The binder covered a surface made mostly of β-strands near the N-terminus of a cytoplasmic protein from Cytobacillus oceanisediminis. Strands of the 63-residue minibinder paired with those of the target through backbone hydrogen bonds, and its side chains lay across the neighboring small, hydrophobic and charged residues.

The target sequence was: MSSGGNAYVHQTKVRGTIDIGSGFKGEKADIKGMITTGGNLEAETLSLQGGFEVGGVLNAGTMDIGLRFSVNKAEEIVGGKIIIKKNPSIPFFSFGKGGRLEAKIIEGDDIYLENTKADAVRGHHVKIGPGCEIGIVEYSGTYEYKSESVVKANKKI

The starting design was: SYVLEIELTVEADGGEPKTVTIKAEDGAEPNRDIDLAVPVLNPDGELETIYIRARPVPAEDED

Modelled complex:
């Protein structure tokens, strides 16, 4: 019996909400809206403006995520270059309603986070922007954080 | 207004690139699910079907 879920989508471009009950594996994904996957979401390059719920690992070589919708979730986020920011203001919905991310572990080479709650963030260069609540940052190169965020511990590794 | 635009580039049976495009017309029922079944040639040379449920979203406000 083959494992299934081995299909590979070279390019995905979406304006809308898509729900994929299984995992998803692709090369380039450009999503404006919502994506929900029942399993892992994997790509080489991910550009997402909106929101997501991943039922496991969100894994991309490069990811550039603008959080617009209420709750975004993955168990783990793994990548090379990880940029996760709140989306620039929507004129009439920006006050107190920006998107938030919740994950257990975020691991990468170069990491910039905003509006993110995570138990651990591990990387080579880690920069924590505003709105974050992080248990521990472990870094091998550089670490920087904004006073508007809570980082309970940090450790050079 | 609401938009739904989906563009998937996959390897079809026979190995040729294929782009699947879905658009919802303005004024359609915006909260109605659209189910897609897209056969894709995987790296092992077998066809696998990706099942996607899609819905339009409000268009961004640009004046």

All structures and effects on binding here came from a prediction model, so they are plausible estimates rather than measurements. Each candidate was built on the current lead, initially the starting design, and compared with it. Residues are the binder's unless identified as the target's.

The first candidate combined P43K and A54Q. Loop residue P43 had rested against target Y8, while strand residue A54 grazed target T17 and I18. With these swaps, the candidate was predicted to fall far behind the current lead. No reliable pose emerged, leaving it unclear whether losing the rigid proline or enlarging the alanine mattered more.

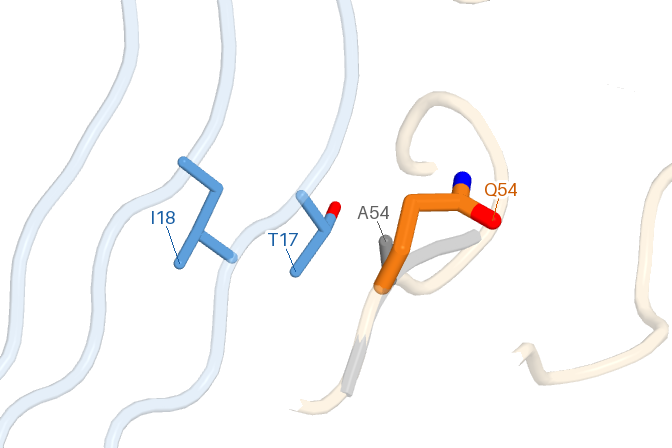
A54Q beside target T17 and I18, with the old side chain in gray, the new one in orange and target residues in blue. Throughout, dashed lines are the polar contacts of just the one model drawn; the description keeps to bonds found in a majority of the models.

V3H and D44S altered loop residues that had lain against target R15 and brushed target N6, respectively. In the prediction, the pair seemed highly unfavorable to binding. The model could not place this binder with confidence, so there were no new contacts to interpret.

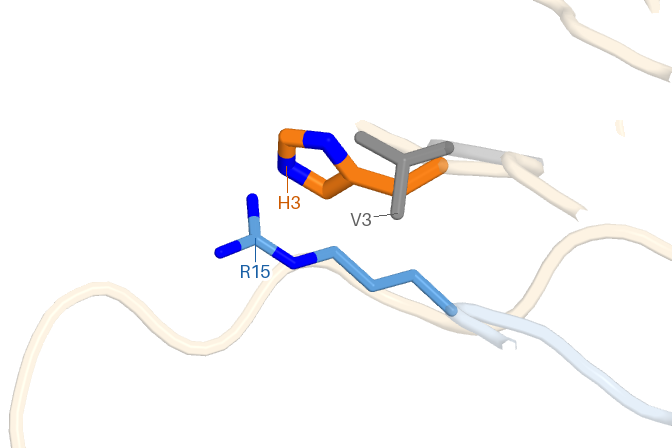
V3H and target R15.

V3T, E5R and D44P revisited those positions and also replaced E5, which had formed a backbone hydrogen bond and a salt bridge with target R15. According to the structural model, they greatly decreased binding, and the pose was uncertain. Arginine facing arginine could turn attraction into repulsion, although the accompanying swaps may also have contributed.

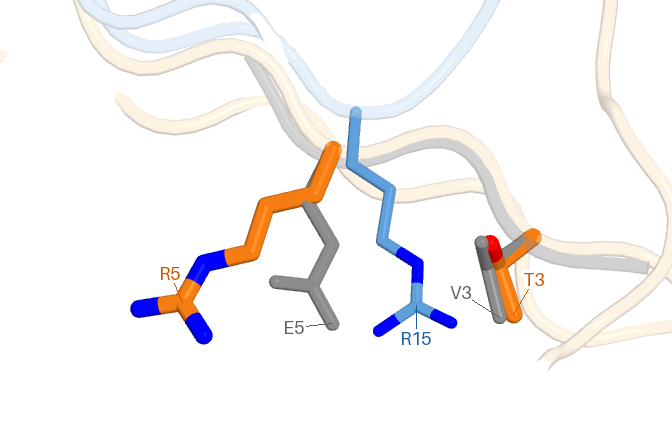
E5R and V3T near target R15.

Another candidate carried T9Y, V40R and E60Y. T9 had paired with the backbone of target H10 and Q11, V40 had contacted target A7, and E60 had made a salt bridge with target R68. The model indicated a much weaker interface and gave no dependable pose. A charged side chain beside the target's nonpolar A7 was one possible cause.

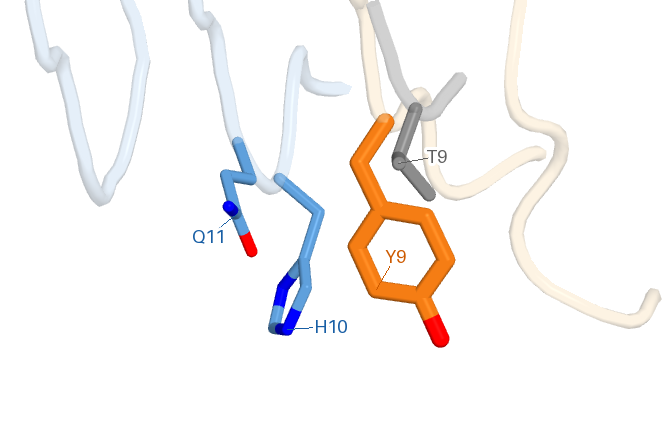
T9Y alongside target H10 and Q11.

V3Q, R53Y and V57S replaced the valines lying against target R15 and G16, and the arginine whose backbone bonded to target D19. Of the two designs, the current lead was predicted to be the far better binder. The variant had no convincing placement. Every more polar replacement for V3 had fared badly, suggesting a preference for nonpolar contact there, but none was tested alone.

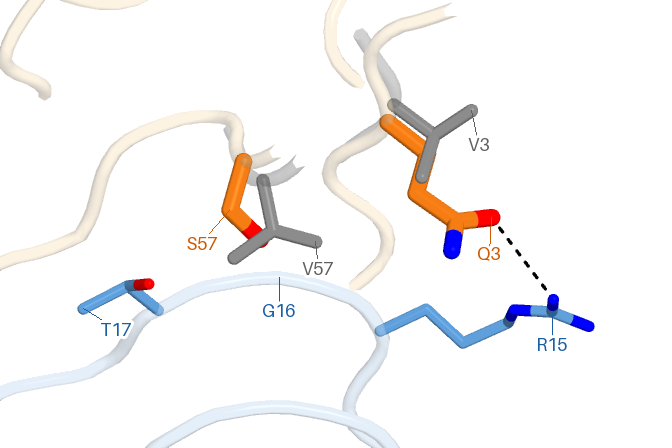
V57S and V3Q with target R15, G16 and T17.

D61F and E62D changed residues in the C-terminal tail that had made no stable contact with the target. With them, the candidate was expected to outperform the current lead, and both were kept. F61 settled against target K32, G33, Q49, G50, R68 and F69, and its backbone hydrogen-bonded to that arginine. D62 formed a salt bridge with target R15, while E60 lost its bridge to target R68. Glycines leave room for a ring to approach the backbone, so the phenylalanine plausibly anchored a loose tail.

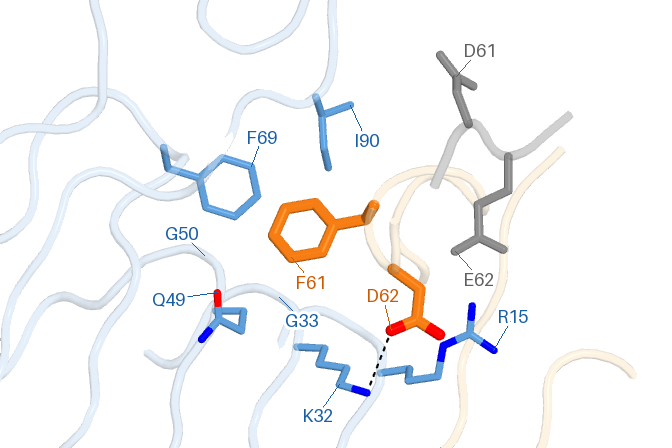
D61F and E62D among target R15, K32, G33, Q49, G50 and F69, with the old binder laid onto the new pose.

L4T, I52F and P58Y followed. L4 had skimmed target R15 and G16, I52 had packed against target I18 and I20, and P58 had touched target F93. The combination seemed, in the model, very unfavorable to binding, and no trustworthy pose resulted. A ring at position 52 may have crowded the target's isoleucines, though that swap was not isolated.

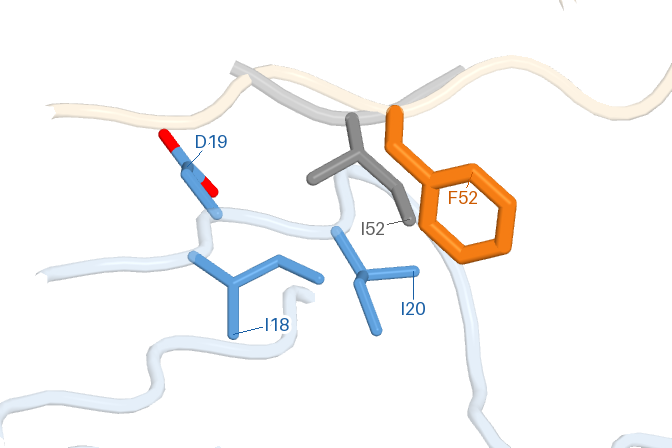
I52F near target I18, D19 and I20.

T9L, V10I and V57I involved the threonine paired with target H10 and Q11 and the valines touching target V9 and G16. According to the structural model, these swaps increased binding, and all were carried forward. L9 retained the backbone bonds and now packed against target H10 as well as Q11. I10 stayed on target V9, and I57 reached target R15 in addition to G16. Modestly larger aliphatic groups probably covered more surface without disturbing strand pairing.

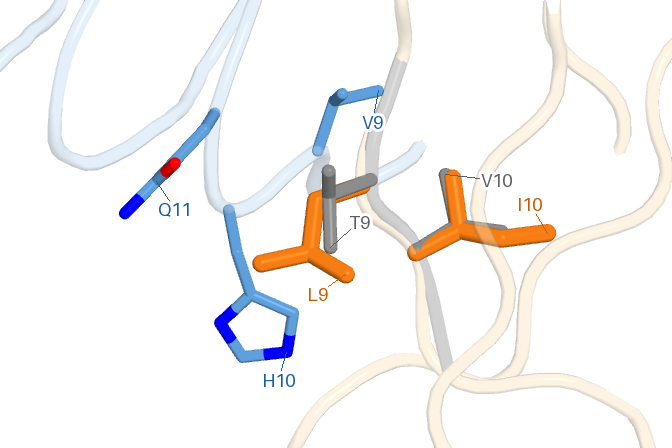
T9L and V10I opposite target V9, H10 and Q11.

L4Y, I10T and T49L changed the isoleucine on target V9 along with residues that lightly touched target R15 and G16 (L4) and target A7 (T49). The model pointed to a greatly weakened interface. Y4 remained marginal, L49 made no lasting contact, and T10 still met target V9. Placing a hydroxyl against that valine may have been costly, but the contacts alone did not explain the loss.

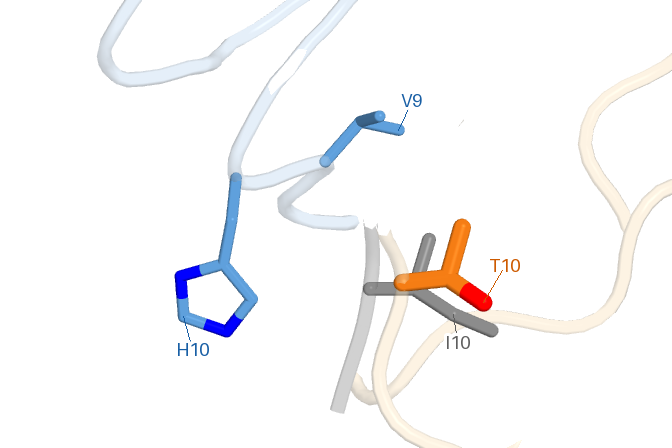
I10T beside target V9 and H10.

V40M and D63N replaced the valine on target A7 and the terminal aspartate, which had only brushed target R68. Between the current lead and this variant, the prediction favored the variant, which became the new lead. M40 spanned target A7, Y8 and V9, and the backbone of N63 bonded to target R68. Elsewhere, E11 gained a hydrogen bond to target H10, while N42 lost its bonds to the target backbone. Methionine's long, flexible, nonpolar chain may have suited this patch, although the credit could not be divided between the swaps.

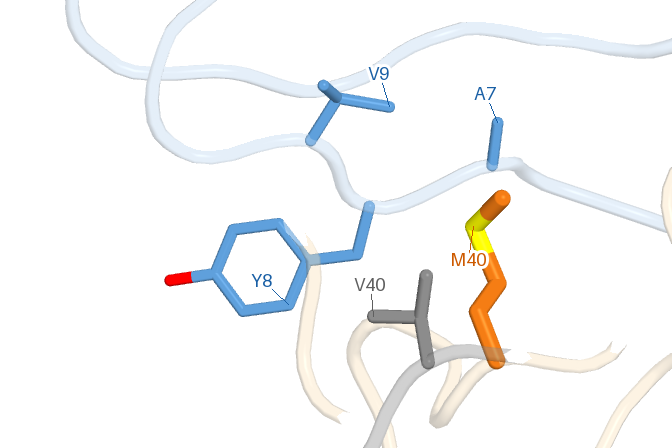
V40M with target A7, Y8 and V9.

E48K and R55T were introduced together. E48 had hydrogen-bonded to the backbone of target G5 and N6, and R55 had paired with the backbone of target T17. So altered, the binder was predicted to trail the current lead by a wide margin. T55 preserved the pairing, but K48 had no persistent contact, and I10 and M40 lost their packing on target V9 and A7, respectively. Lysine cannot accept hydrogen bonds from backbone amides as glutamate can, which may have loosened this end of the interface.

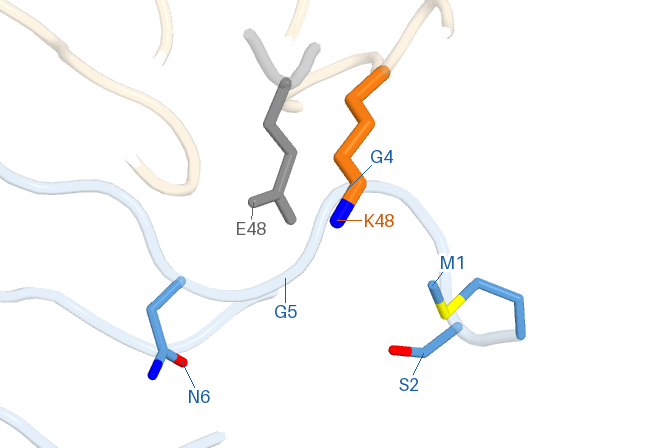
E48K near target G4, G5 and N6.

F61R and N63D replaced the ring lying on target G33, G50 and R68 and the asparagine whose backbone bonded to that arginine. The modelled effect on binding appeared strongly unfavorable. Neither new residue held onto the target, and the return of the salt bridge between E60 and target R68 did not compensate. Because an earlier lead had tolerated D63, exchanging the ring for a positive charge near the target's arginine was the likelier cause.

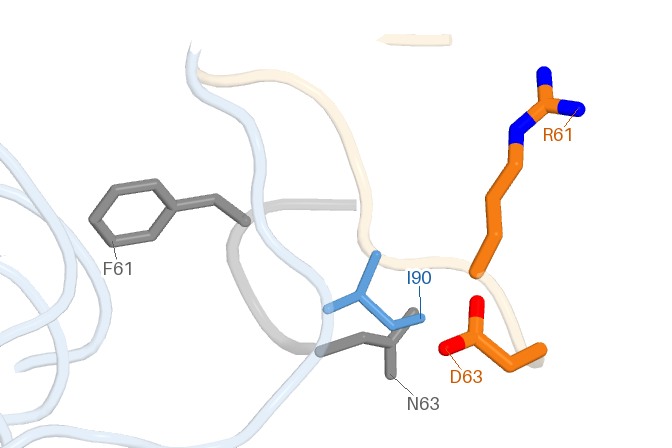
F61R and N63D with target I90, the old binder laid onto the new pose.

E11T, P17R and I50L concerned the glutamate bonded to target H10, a proline with no regular target contact, and the isoleucine on target A7. According to the structural model, binding was essentially unaffected, and the current lead was retained. T11 kept the hydrogen bond, R17 reached target H10, and L50 touched target F24 as well as A7. Lost packing by L8 and P43 may have offset these additions.

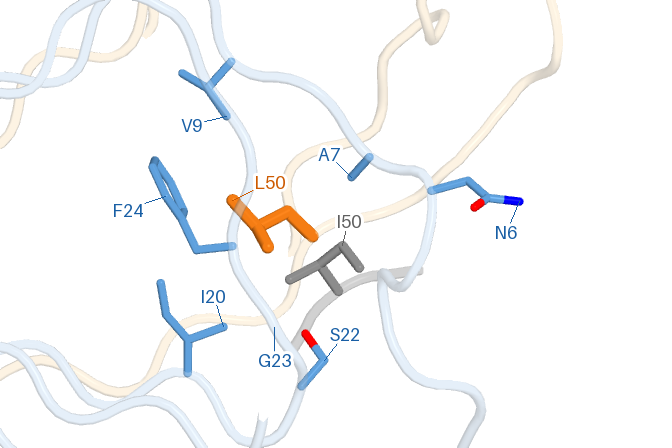
I50L among target A7, V9, I20 and F24.

E7Q, E46I and D62G changed a residue backbone-paired with target K13, another without stable target contact, and the aspartate bridged to target R15. The model left the interface about as strong as before, and the swaps were not adopted. Q7 maintained the pairing, I46 did not engage the target, and G62 merely grazed target R15 and K32. The salt bridge at position 62 therefore seemed dispensable, even with F61 losing some packing.

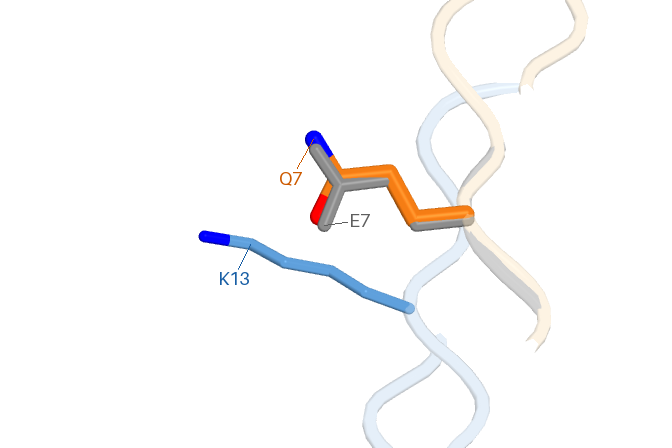
E7Q opposite target K13.

P17R returned with N42D, which replaced an asparagine that had lightly touched target N6 and Y8. The proline had again offered no firm contact. Neither the variant nor the current lead was predicted to bind appreciably better, so the lead stood. R17 once more packed on target H10 and D42 remained peripheral, suggesting that these positions contributed little.

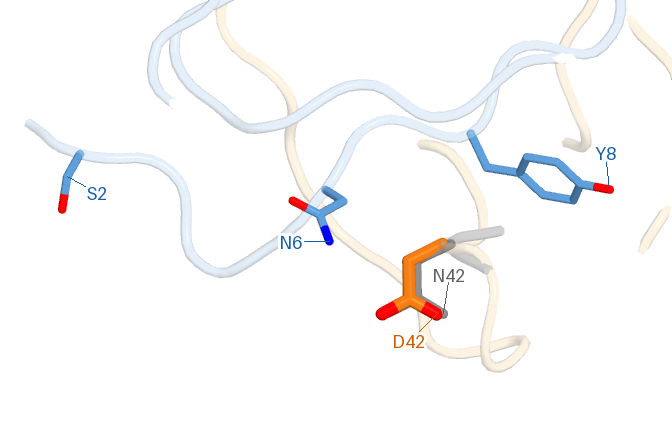
N42D near target S2, N6 and Y8.

E7I, M40L and L41V altered the residue paired with target K13, the methionine across target A7 to V9, and a leucine that brushed target Y8. With these swaps, the candidate was expected to bind far less well than the current lead. I7 kept its pairing and added packing on target K13, and V41 stayed marginal, but L40 only skimmed target Y8 and V9. Branched leucine apparently lacked methionine's reach, which could explain part of the decline.

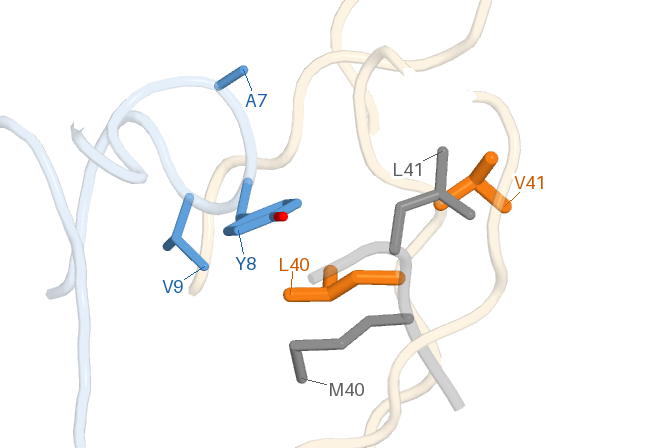
M40L and L41V beside target A7, Y8 and V9.

The best design overall carried T9L, V10I, V40M, V57I, D61F, E62D and D63N. It was predicted to bind far better than the starting design, with a confidently modelled interface.

Its sequence was: SYVLEIELLIEADGGEPKTVTIKAEDGAEPNRDIDLAVPMLNPDGELETIYIRARPIPAEFDN

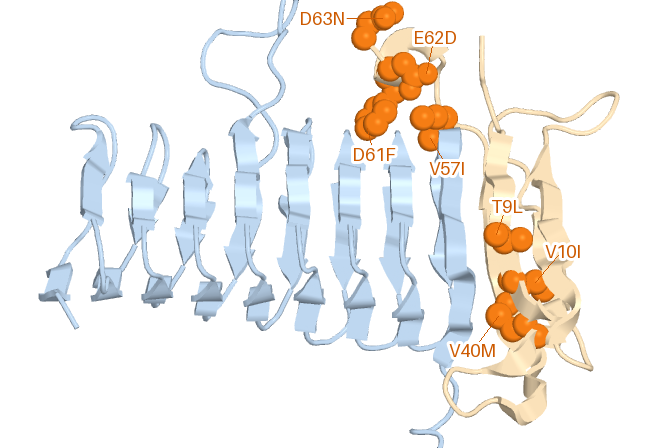
The final complex, with the target in pale blue, the binder in pale orange and side chains differing from the start as orange spheres.

The predictions favored a binder that paired its backbone with target H10, Q11, K13 and R15 through positions 5, 7 and 9, and with target T17, D19 and G21 through positions 55, 53 and 51. Around this framework they favored aliphatic side chains: leucine at 9, isoleucine at 10 against target V9, methionine at 40 across target A7 to V9, and isoleucines at 52 and 57 against target I18 and G16. Phenylalanine at 61 suited the patch around target G33, G50 and R68. V3, P43 and the glutamates at 5 and 48 appeared worth preserving, whereas positions 11, 17, 42, 46, 50 and 62 tolerated the changes tried. The predictions argued against positive charge at 5, 40, 48 or 61, more polar residues at 3, 10 or 57, rings at 9 or 52, and leucine at 40. Since swaps were always made in groups, these preferences remained inferences about the individual positions.